# Side-chain replacements in a minibinder against a DUF4365 domain-containing protein

The starting design is an 83-residue minibinder that lays two helices and their connecting loop against a DUF4365 domain-containing protein from a Chloroflexota bacterium.

Starting design: DENAERLESLIEQYQTPAAFLIFLIFLFVEVSSGNYPLGGDDPDSPSSRRRRERYRRQLARAIRRHARKLARLAREIVRVLAQ

Target sequence: MADASADRALSFVVEQLAQRDLMLFRPIGTSMEVDLAVRGGDGRYVEVRVRSAADGTRTFEVPRLRDRPNLFIVGVVWDGGAPSESWVLPAHVFDRFADGAPNGPRTLDLDADEAEPLGERLAVYKDRWALIAEFSKFHSTLSDPLALQVPLAMG

Predicted complex (target, then binder):
């Protein structure tokens, strides 16, 4: 179940990003911290980590988050086996709002806080696929990359 | 009607620069505070400080640009609602 959900989440995210004419790469042999890379100008990458929420939840877990300015955590929420929500979160935003120790597992629960749920506070990131494209464009205009750019092995 | 379609279009145009502006502000704060690794091993070296200052200026410029765009879109939204 979880493996099938993760595969469906990754396929869905690939489909969404490909519709926006982004150049996508699937890393080979990585440390499991990056699921996709978007190649921008000057050989600069935007890194994407895909998380699938368990059925019936709006909760994303990351075993270890290494916050980088060019990393996005994309969470997929399900309804009846189909994607119902996408959350395009810069890693720094995920890091700021997730529970857990900085060097351990992190959990972001969109339903946390009864008075003002995280999903409402972060609503600007819901379904915001264009954010990755805008960042890739902006990142390509900078004098230097915001983070070290290690070439990814492409399959 | 035409006003409803115009309003929907303006709201859609507003959402992405709004999300990006919030992200740029986070980056600006982190870069200005020295909290982000910007490459290299010594965050206090003269080259790292110069790179950080370049990023800060570029981020500030981008923030102003997106803030102005959002202000224009917000004024147009209000104008359409007043019709």
């Amino acid at each position: 179940m979880a493996d099938a959900s993760a595969d469906r989440a990754l396929s869905f995210v690939v489909e969404q990003l490909a519709q926006r004419d982004l150049m996508l790469f699937r890393p080979i042999g990585t440390s499991m911290e990056v699921d996709l890379a978007v190649r921008g100008g000057d050989g600069r990458y935007v890194e994407v980590r895909v998380r699938s929420a368990a059925d019936g939840t709006r909760t994303f877990e990351v075993p270890r988050l290494r916050d980088r300015p060019n990393l996005f955590i994309v969470g997929v929420v399900w309804d009846g086996g189909a994607p119902s929500e996408s959350w395009v979160l810069p890693a720094h935003v995920f890091d700021r709002f997730a529970d857990g120790a900085p060097n351990g597992p992190r959990t972001l629960d969109l339903d946390a806080d009864e008075a003002e749920p995280l999903g409402e506070r972060l609503a600007v990131y819901k379904d915001r696929w264009a954010l990755i494209a805008e960042f890739s464009k902006f990142h390509s205009t900078l004098s230097d990359p915001l983070a070290l750019q290690v070439p990814l092995a492409m399959g | 009607d035409e006003n409803a379609e115009r309003l929907e279009s303006l709201i859609e145009q507003y959402q992405t620069p709004a999300a990006f502006l919030i992200f740029l502000i986070f980056l600006f704060v982190e870069v200005s505070s020295g909290n982000y690794p910007l490459g290299g091993d010594d965050p206090d070296s003269p080259s790292s400080r110069r790179r950080r200052e370049r990023y800060r200026r570029q981020l500030a410029r981008a923030i102003r640009r997106h803030a102005r765009k959002l202000a224009r879109l917000a004024r147009e939204i209000v104008r359409v609602l007043a019709q």

On binder helix 1, F20 and F23 meet a largely hydrophobic patch formed by target F72, P90, L131, E134, F135 and F138. Helix 2 also reaches target F138 and follows the target loop from L142 to L146, using binder R51, R54, Y55 and Q58.

All structures and effects reported here come from computational prediction, not measurement. Each variant is compared with the parent sequence, meaning the best design up to that point.

## 1. T16I

Against the target, the T16I form is predicted to perform far worse than the starting design. Binder T16, in helix 1, rests against target A130, and the variant yields no reliable pose. Isoleucine is larger and lacks the hydroxyl, so the site may have little room or may need some polarity.

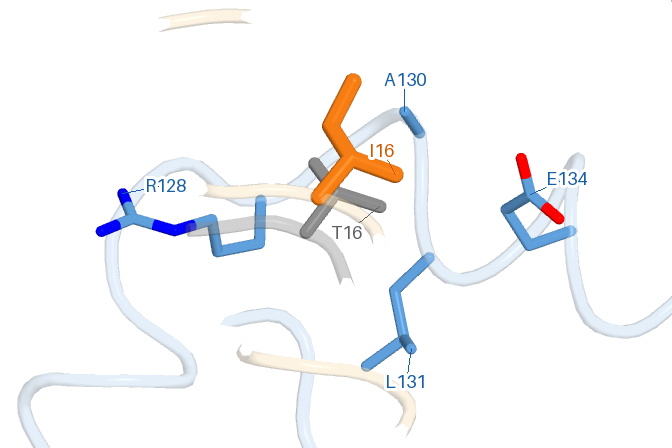
T16I is shown with the old side chain in gray, the new one in orange, and target R128, A130, L131 and E134 in blue. Throughout, dashed lines are the polar contacts of just the one model drawn; only those that persist from model to model count as bonds in the text.

## 2. Q15G+F23M

The predicted effect of Q15G+F23M on binding is negative. In helix 1 of the parent sequence, Q15 touches target R128 and F23 lies against target F72, P90 and F135. The variant cannot be placed with confidence. Glycine removes a side chain and tends to destabilize helices, which could explain the decline, but the two replacements are not separated.

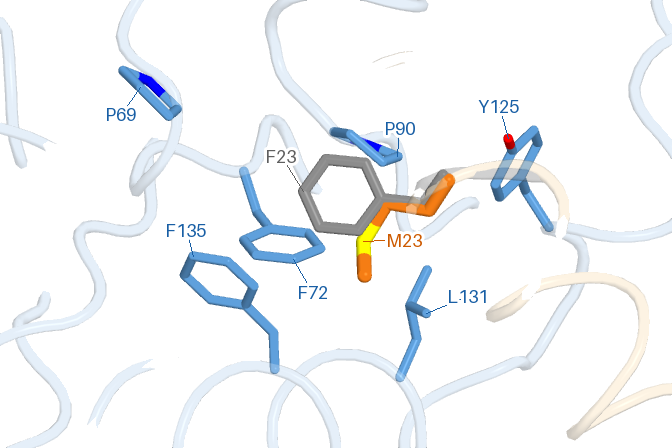
F23M is shown near target F72, P90, L131 and F135, with the variant laid onto the earlier design's pose.

## 3. A19F+Y55K

When A19F+Y55K is introduced into the parent sequence, predicted binding declines sharply. Binder A19, in helix 1, sits against target V124 and R128. Binder Y55, in helix 2, contacts target L142, D144 and L146 and hydrogen-bonds to that loop's backbone. No dependable pose emerges for the variant. A phenyl ring may crowd the first site, a charged lysine may suit the leucines of the second poorly, or both.

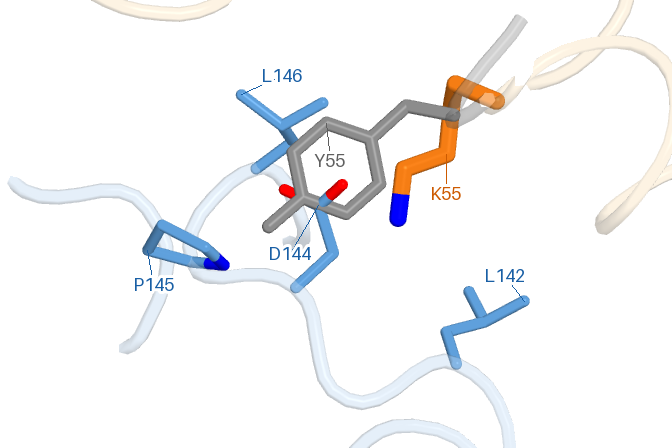
Y55K is shown with target L142, D144, P145 and L146.

## 4. E30Q

The E30Q form is predicted to perform better than the parent sequence and is carried forward. Binder E30, in helix 1, forms a hydrogen bond with target H92 and a salt bridge with target R96. Q30 makes no persistent contact, while Y36 in the binder loop gains one with target D67. These contacts do not readily explain the gain, but the salt bridge from position 30 appears dispensable.

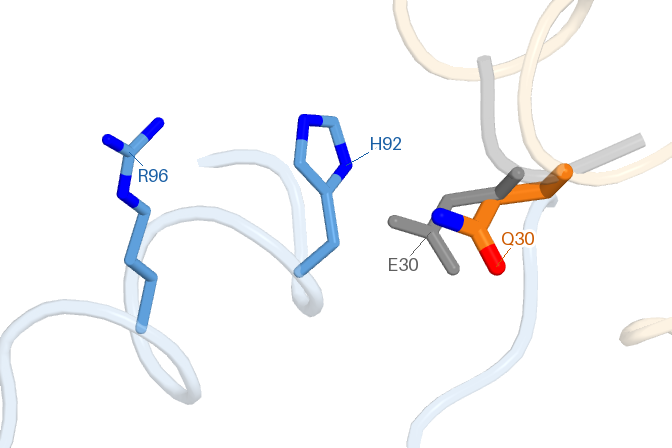
E30Q is shown with target H92 and R96.

## 5. Q58K

The computed effect of Q58K on binding is strongly negative. Binder Q58, in helix 2, leans on target L142 and hydrogen-bonds to target S143, whereas the variant's placement is uncertain. Glutamine can accept a hydrogen bond and a charged lysine side chain cannot, so the target loop may need an acceptor here.

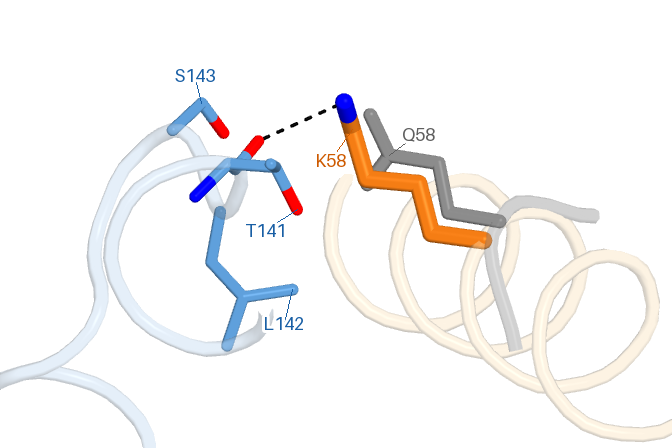
Q58K is shown with target T141, L142 and S143.

## 6. F20N+F26Q+Y36M

With F20N+F26Q+Y36M in the parent sequence, modelled binding falls steeply. Beforehand, binder F20 lies among target L131, E134, F135 and F138, binder F26 touches target H92, and binder Y36 meets target D67, R68 and P69. The variant has no credible pose. Putting a small polar residue on the hydrophobic patch is a plausible cause, although three aromatic rings disappear together and none can be singled out.

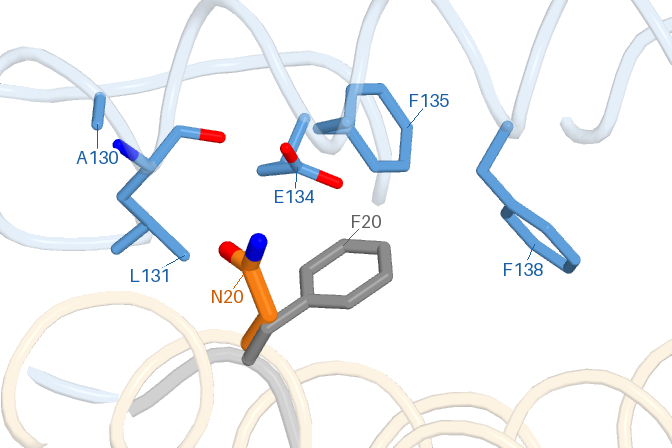
F20N is shown near target L131, E134, F135 and F138, with the variant laid onto the earlier design's pose.

## 7. L27M+R54L

Against the target, the L27M+R54L form is expected to perform far worse than the parent sequence. In binder helix 1, position 27 trades target P69 for L148. In helix 2, the salt bridge from R54 to target D144 disappears, and leucine only grazes target S143. Binder Y36 also loses its hydrogen bond and contact with target D67. Weaker anchoring on either target loop could account for the result.

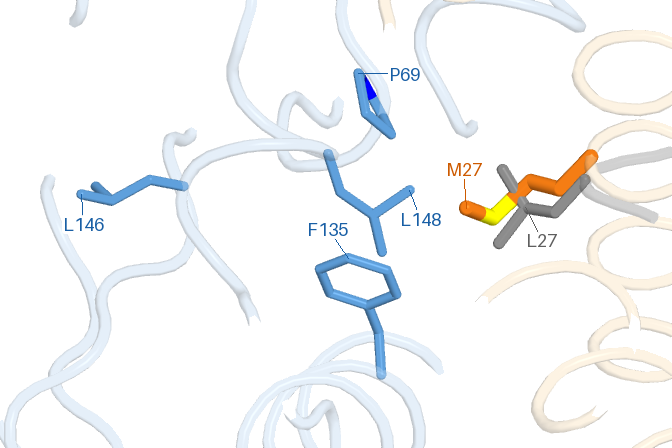
L27M is shown with target P69, F135, L146 and L148.

## 8. F26V

The predicted effect of F26V on binding is about neutral, and the parent sequence keeps F26. Valine still touches target H92, although binder F23 loses contact with target F72 and binder L27 with target P69. A phenyl ring at position 26 therefore seems unnecessary in this background.

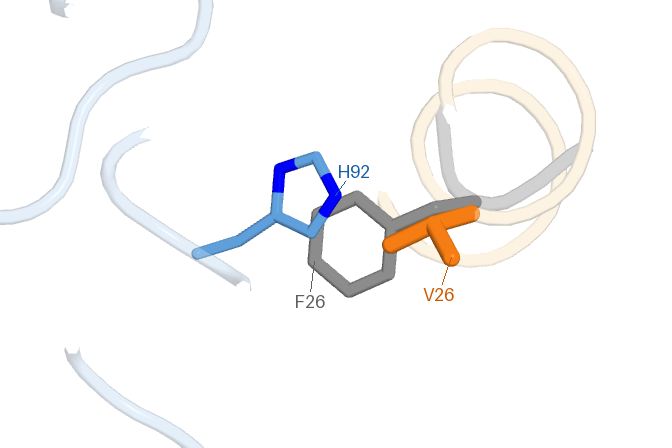
F26V is shown with target H92.

## 9. Q58E

When Q58E is introduced, predicted binding improves, and the replacement joins E30Q in the parent sequence. Binder E58 keeps the contact with target L142 and the hydrogen bond to target S143, and adds a hydrogen bond to the S143 backbone. Glutamate has the reach of glutamine, but both of its terminal oxygens are acceptors. Together with the lysine result, this suggests that the site rewards hydrogen-bond acceptors.

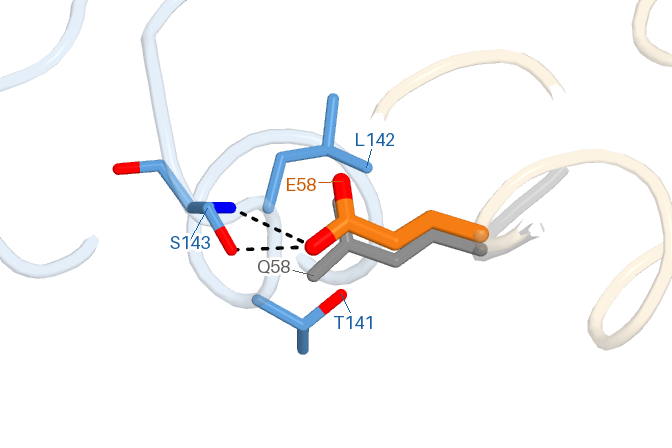
Q58E is shown with target T141, L142 and S143.

## 10. P37N+Y55M

The P37N+Y55M form is predicted to outperform the parent sequence, and both replacements are kept. In the binder loop, P37 brushes target L146 and A147, whereas N37 has no lasting contact. Binder M55 still lies against target L142, D144 and L146, without tyrosine's hydrogen bonds to the backbone of D144 and P145. Binder Y36 loses contact with target R68. Flexible, nonpolar methionine may fit the leucines better, or removing proline may relax the binder loop.

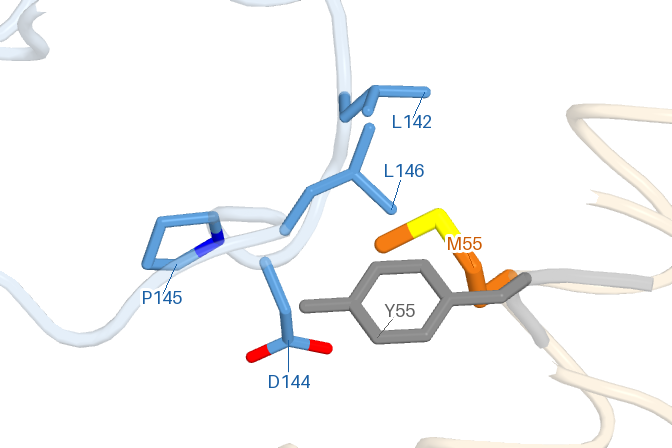
Y55M is shown with target L142, D144, P145 and L146.

## 11. E12Q

The modelled effect of E12Q on binding is strongly negative. In the current parent sequence, E12 of helix 1 forms a salt bridge with target R128, and Q12 holds no stable contact. Because the two side chains are nearly the same size, the lost charge is the likely cause. The same exchange is favorable at binder position 30, so each salt bridge has to be judged in its own setting.

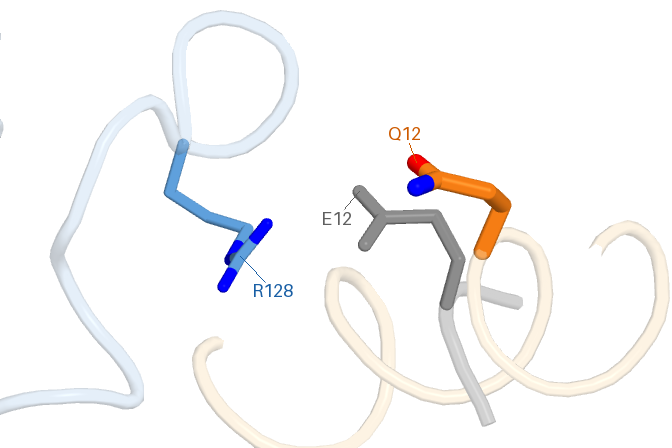
E12Q is shown with target R128.

## 12. A62T

Once A62T enters the parent sequence, computed binding drops sharply. Binder A62, in helix 2, sits against target F138, and the threonine variant cannot be positioned reliably. The helix probably approaches this ring too closely to accommodate a branched, partly polar side chain. Threonine's weaker preference for helices may also contribute.

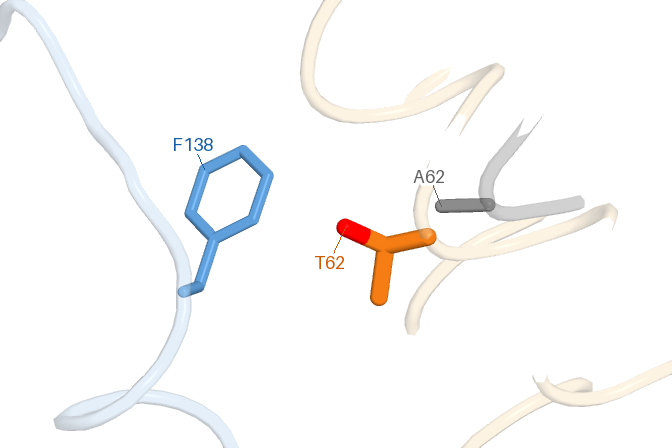
A62T is shown with target F138.

## 13. I22D+F23M+F26Y

Against the target, the I22D+F23M+F26Y form is predicted to do better than the parent sequence, and all three helix 1 replacements are carried forward. Binder I22 only skims target Y125, whereas D22 hydrogen-bonds to target H92 and forms a salt bridge with R96, the former partners of binder E30. Binder M23 retains target F72, P90, H92 and F135 and adds L131. Binder Y26 stays against target H92 and gains a hydrogen bond to D67, while binder Q15 now reaches target V124.

The new polar links and a flexible methionine may all help, though their shares are unknown. The presence of F23M here suggests that the decline in variant 2 arises from Q15G or from the different background.

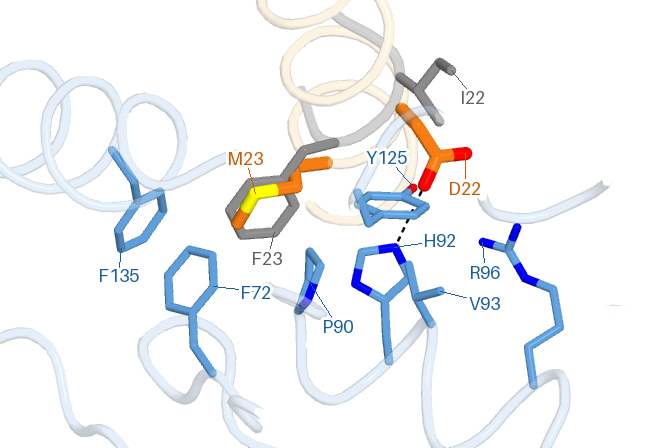
F23M and I22D are shown with target F72, P90, H92, R96, Y125 and F135.

## 14. Y26I+A82G

The expected effect of Y26I+A82G on binding is negative. Binder I26 contacts target H92 and V93 but cannot hydrogen-bond to D67. Position 82, at the end of binder helix 2, has no regular contact in either form.

The pose shifts, and binder E12 loses its salt bridge to target R128, binder D22 its hydrogen bond to target H92, and binder Q15 its contact with target V124. New hydrogen bonds join binder Q15 to target R128 and the binder M23 backbone to target H92, and binder D22 meets target Y125. These apparently fail to compensate, although glycine may also weaken the helix end.

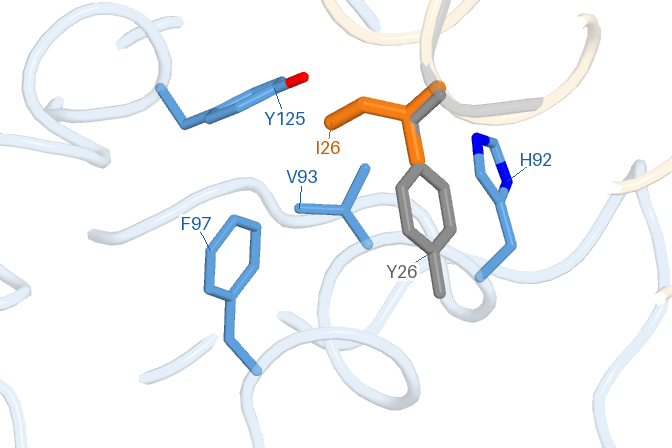
Y26I is shown near target H92, V93, F97 and Y125, with the old binder laid onto the new pose.

## 15. Y36V+N37A+M55Y

When Y36V+N37A+M55Y is introduced, predicted binding declines. Binder Y36 rests on target P69, whereas V36 and A37 make only glancing contact with target Q149, and N37 is already marginal. The restored binder Y55 touches target L142, D144 and L146 as methionine does, without recovering its earlier backbone hydrogen bonds. Binder R54 gains a hydrogen bond to target S143. Losing the ring against target P69 may matter, as may undoing the replacements of variant 10.

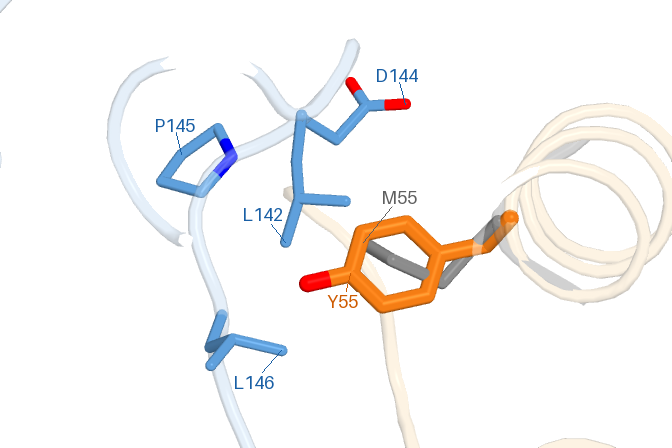
M55Y is shown with target L142, D144, P145 and L146.

## 16. A18K

The A18K form is predicted to perform on a par with the parent sequence and is not retained. Binder A18, in helix 1, makes no consistent contact, while the longer lysine reaches target V124. Binder D22 loses its hydrogen bond to target H92, and binder M23 loses contact with the same residue, so the gain and losses may cancel.

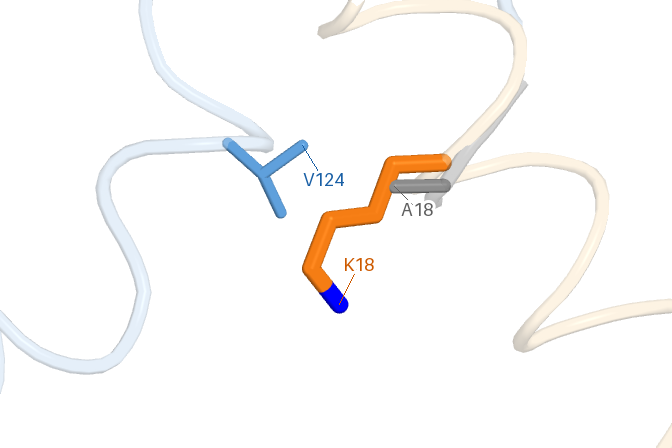
A18K is shown with target V124.

## The resulting design and what the predictions favor

The best design is variant 13, which carries I22D+F23M+F26Y+E30Q+P37N+Y55M+Q58E relative to the start. Its predicted binding is far better than that of the starting design, and its interface is modelled with confidence.

Final sequence: DENAERLESLIEQYQTPAAFLDMLIYLFVQVSSGNYNLGGDDPDSPSSRRRRERMRRELARAIRRHARKLARLAREIVRVLAQ

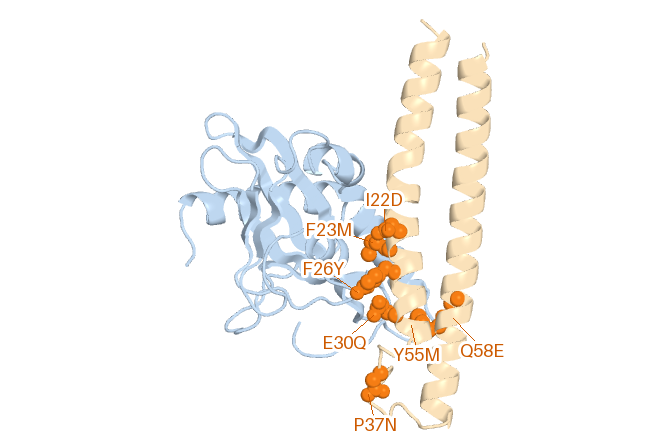
The whole final complex is shown with the target in pale blue, the binder in pale orange, and side chains that differ from the start as orange spheres.

The predictions favor a nonpolar center, with binder F20 and M23 covering the patch around target L131 and F135, and binder L24, L59 and A62 gathered around target F138. Small side chains appear to suit binder positions 16 and 62, and possibly 19. Binder L27 and Y36 cover target P69, while binder M55 offers a nonpolar surface to target L142 and L146.

Around this center, the predictions favor an acid at binder position 12 for target R128 and a hydrogen-bond acceptor at 58 for target S143. Combined replacements also support, less directly, binder D22 facing target H92 and R96, binder Y26 facing target D67, and binder R54 facing target D144.

The clearest changes to avoid, in terms of predicted binding, are added bulk at binder positions 16 and 62, loss of the charge at 12, and lysine at 58. Removing the aromatic rings at 20, 26 and 36 together is also strongly disfavored.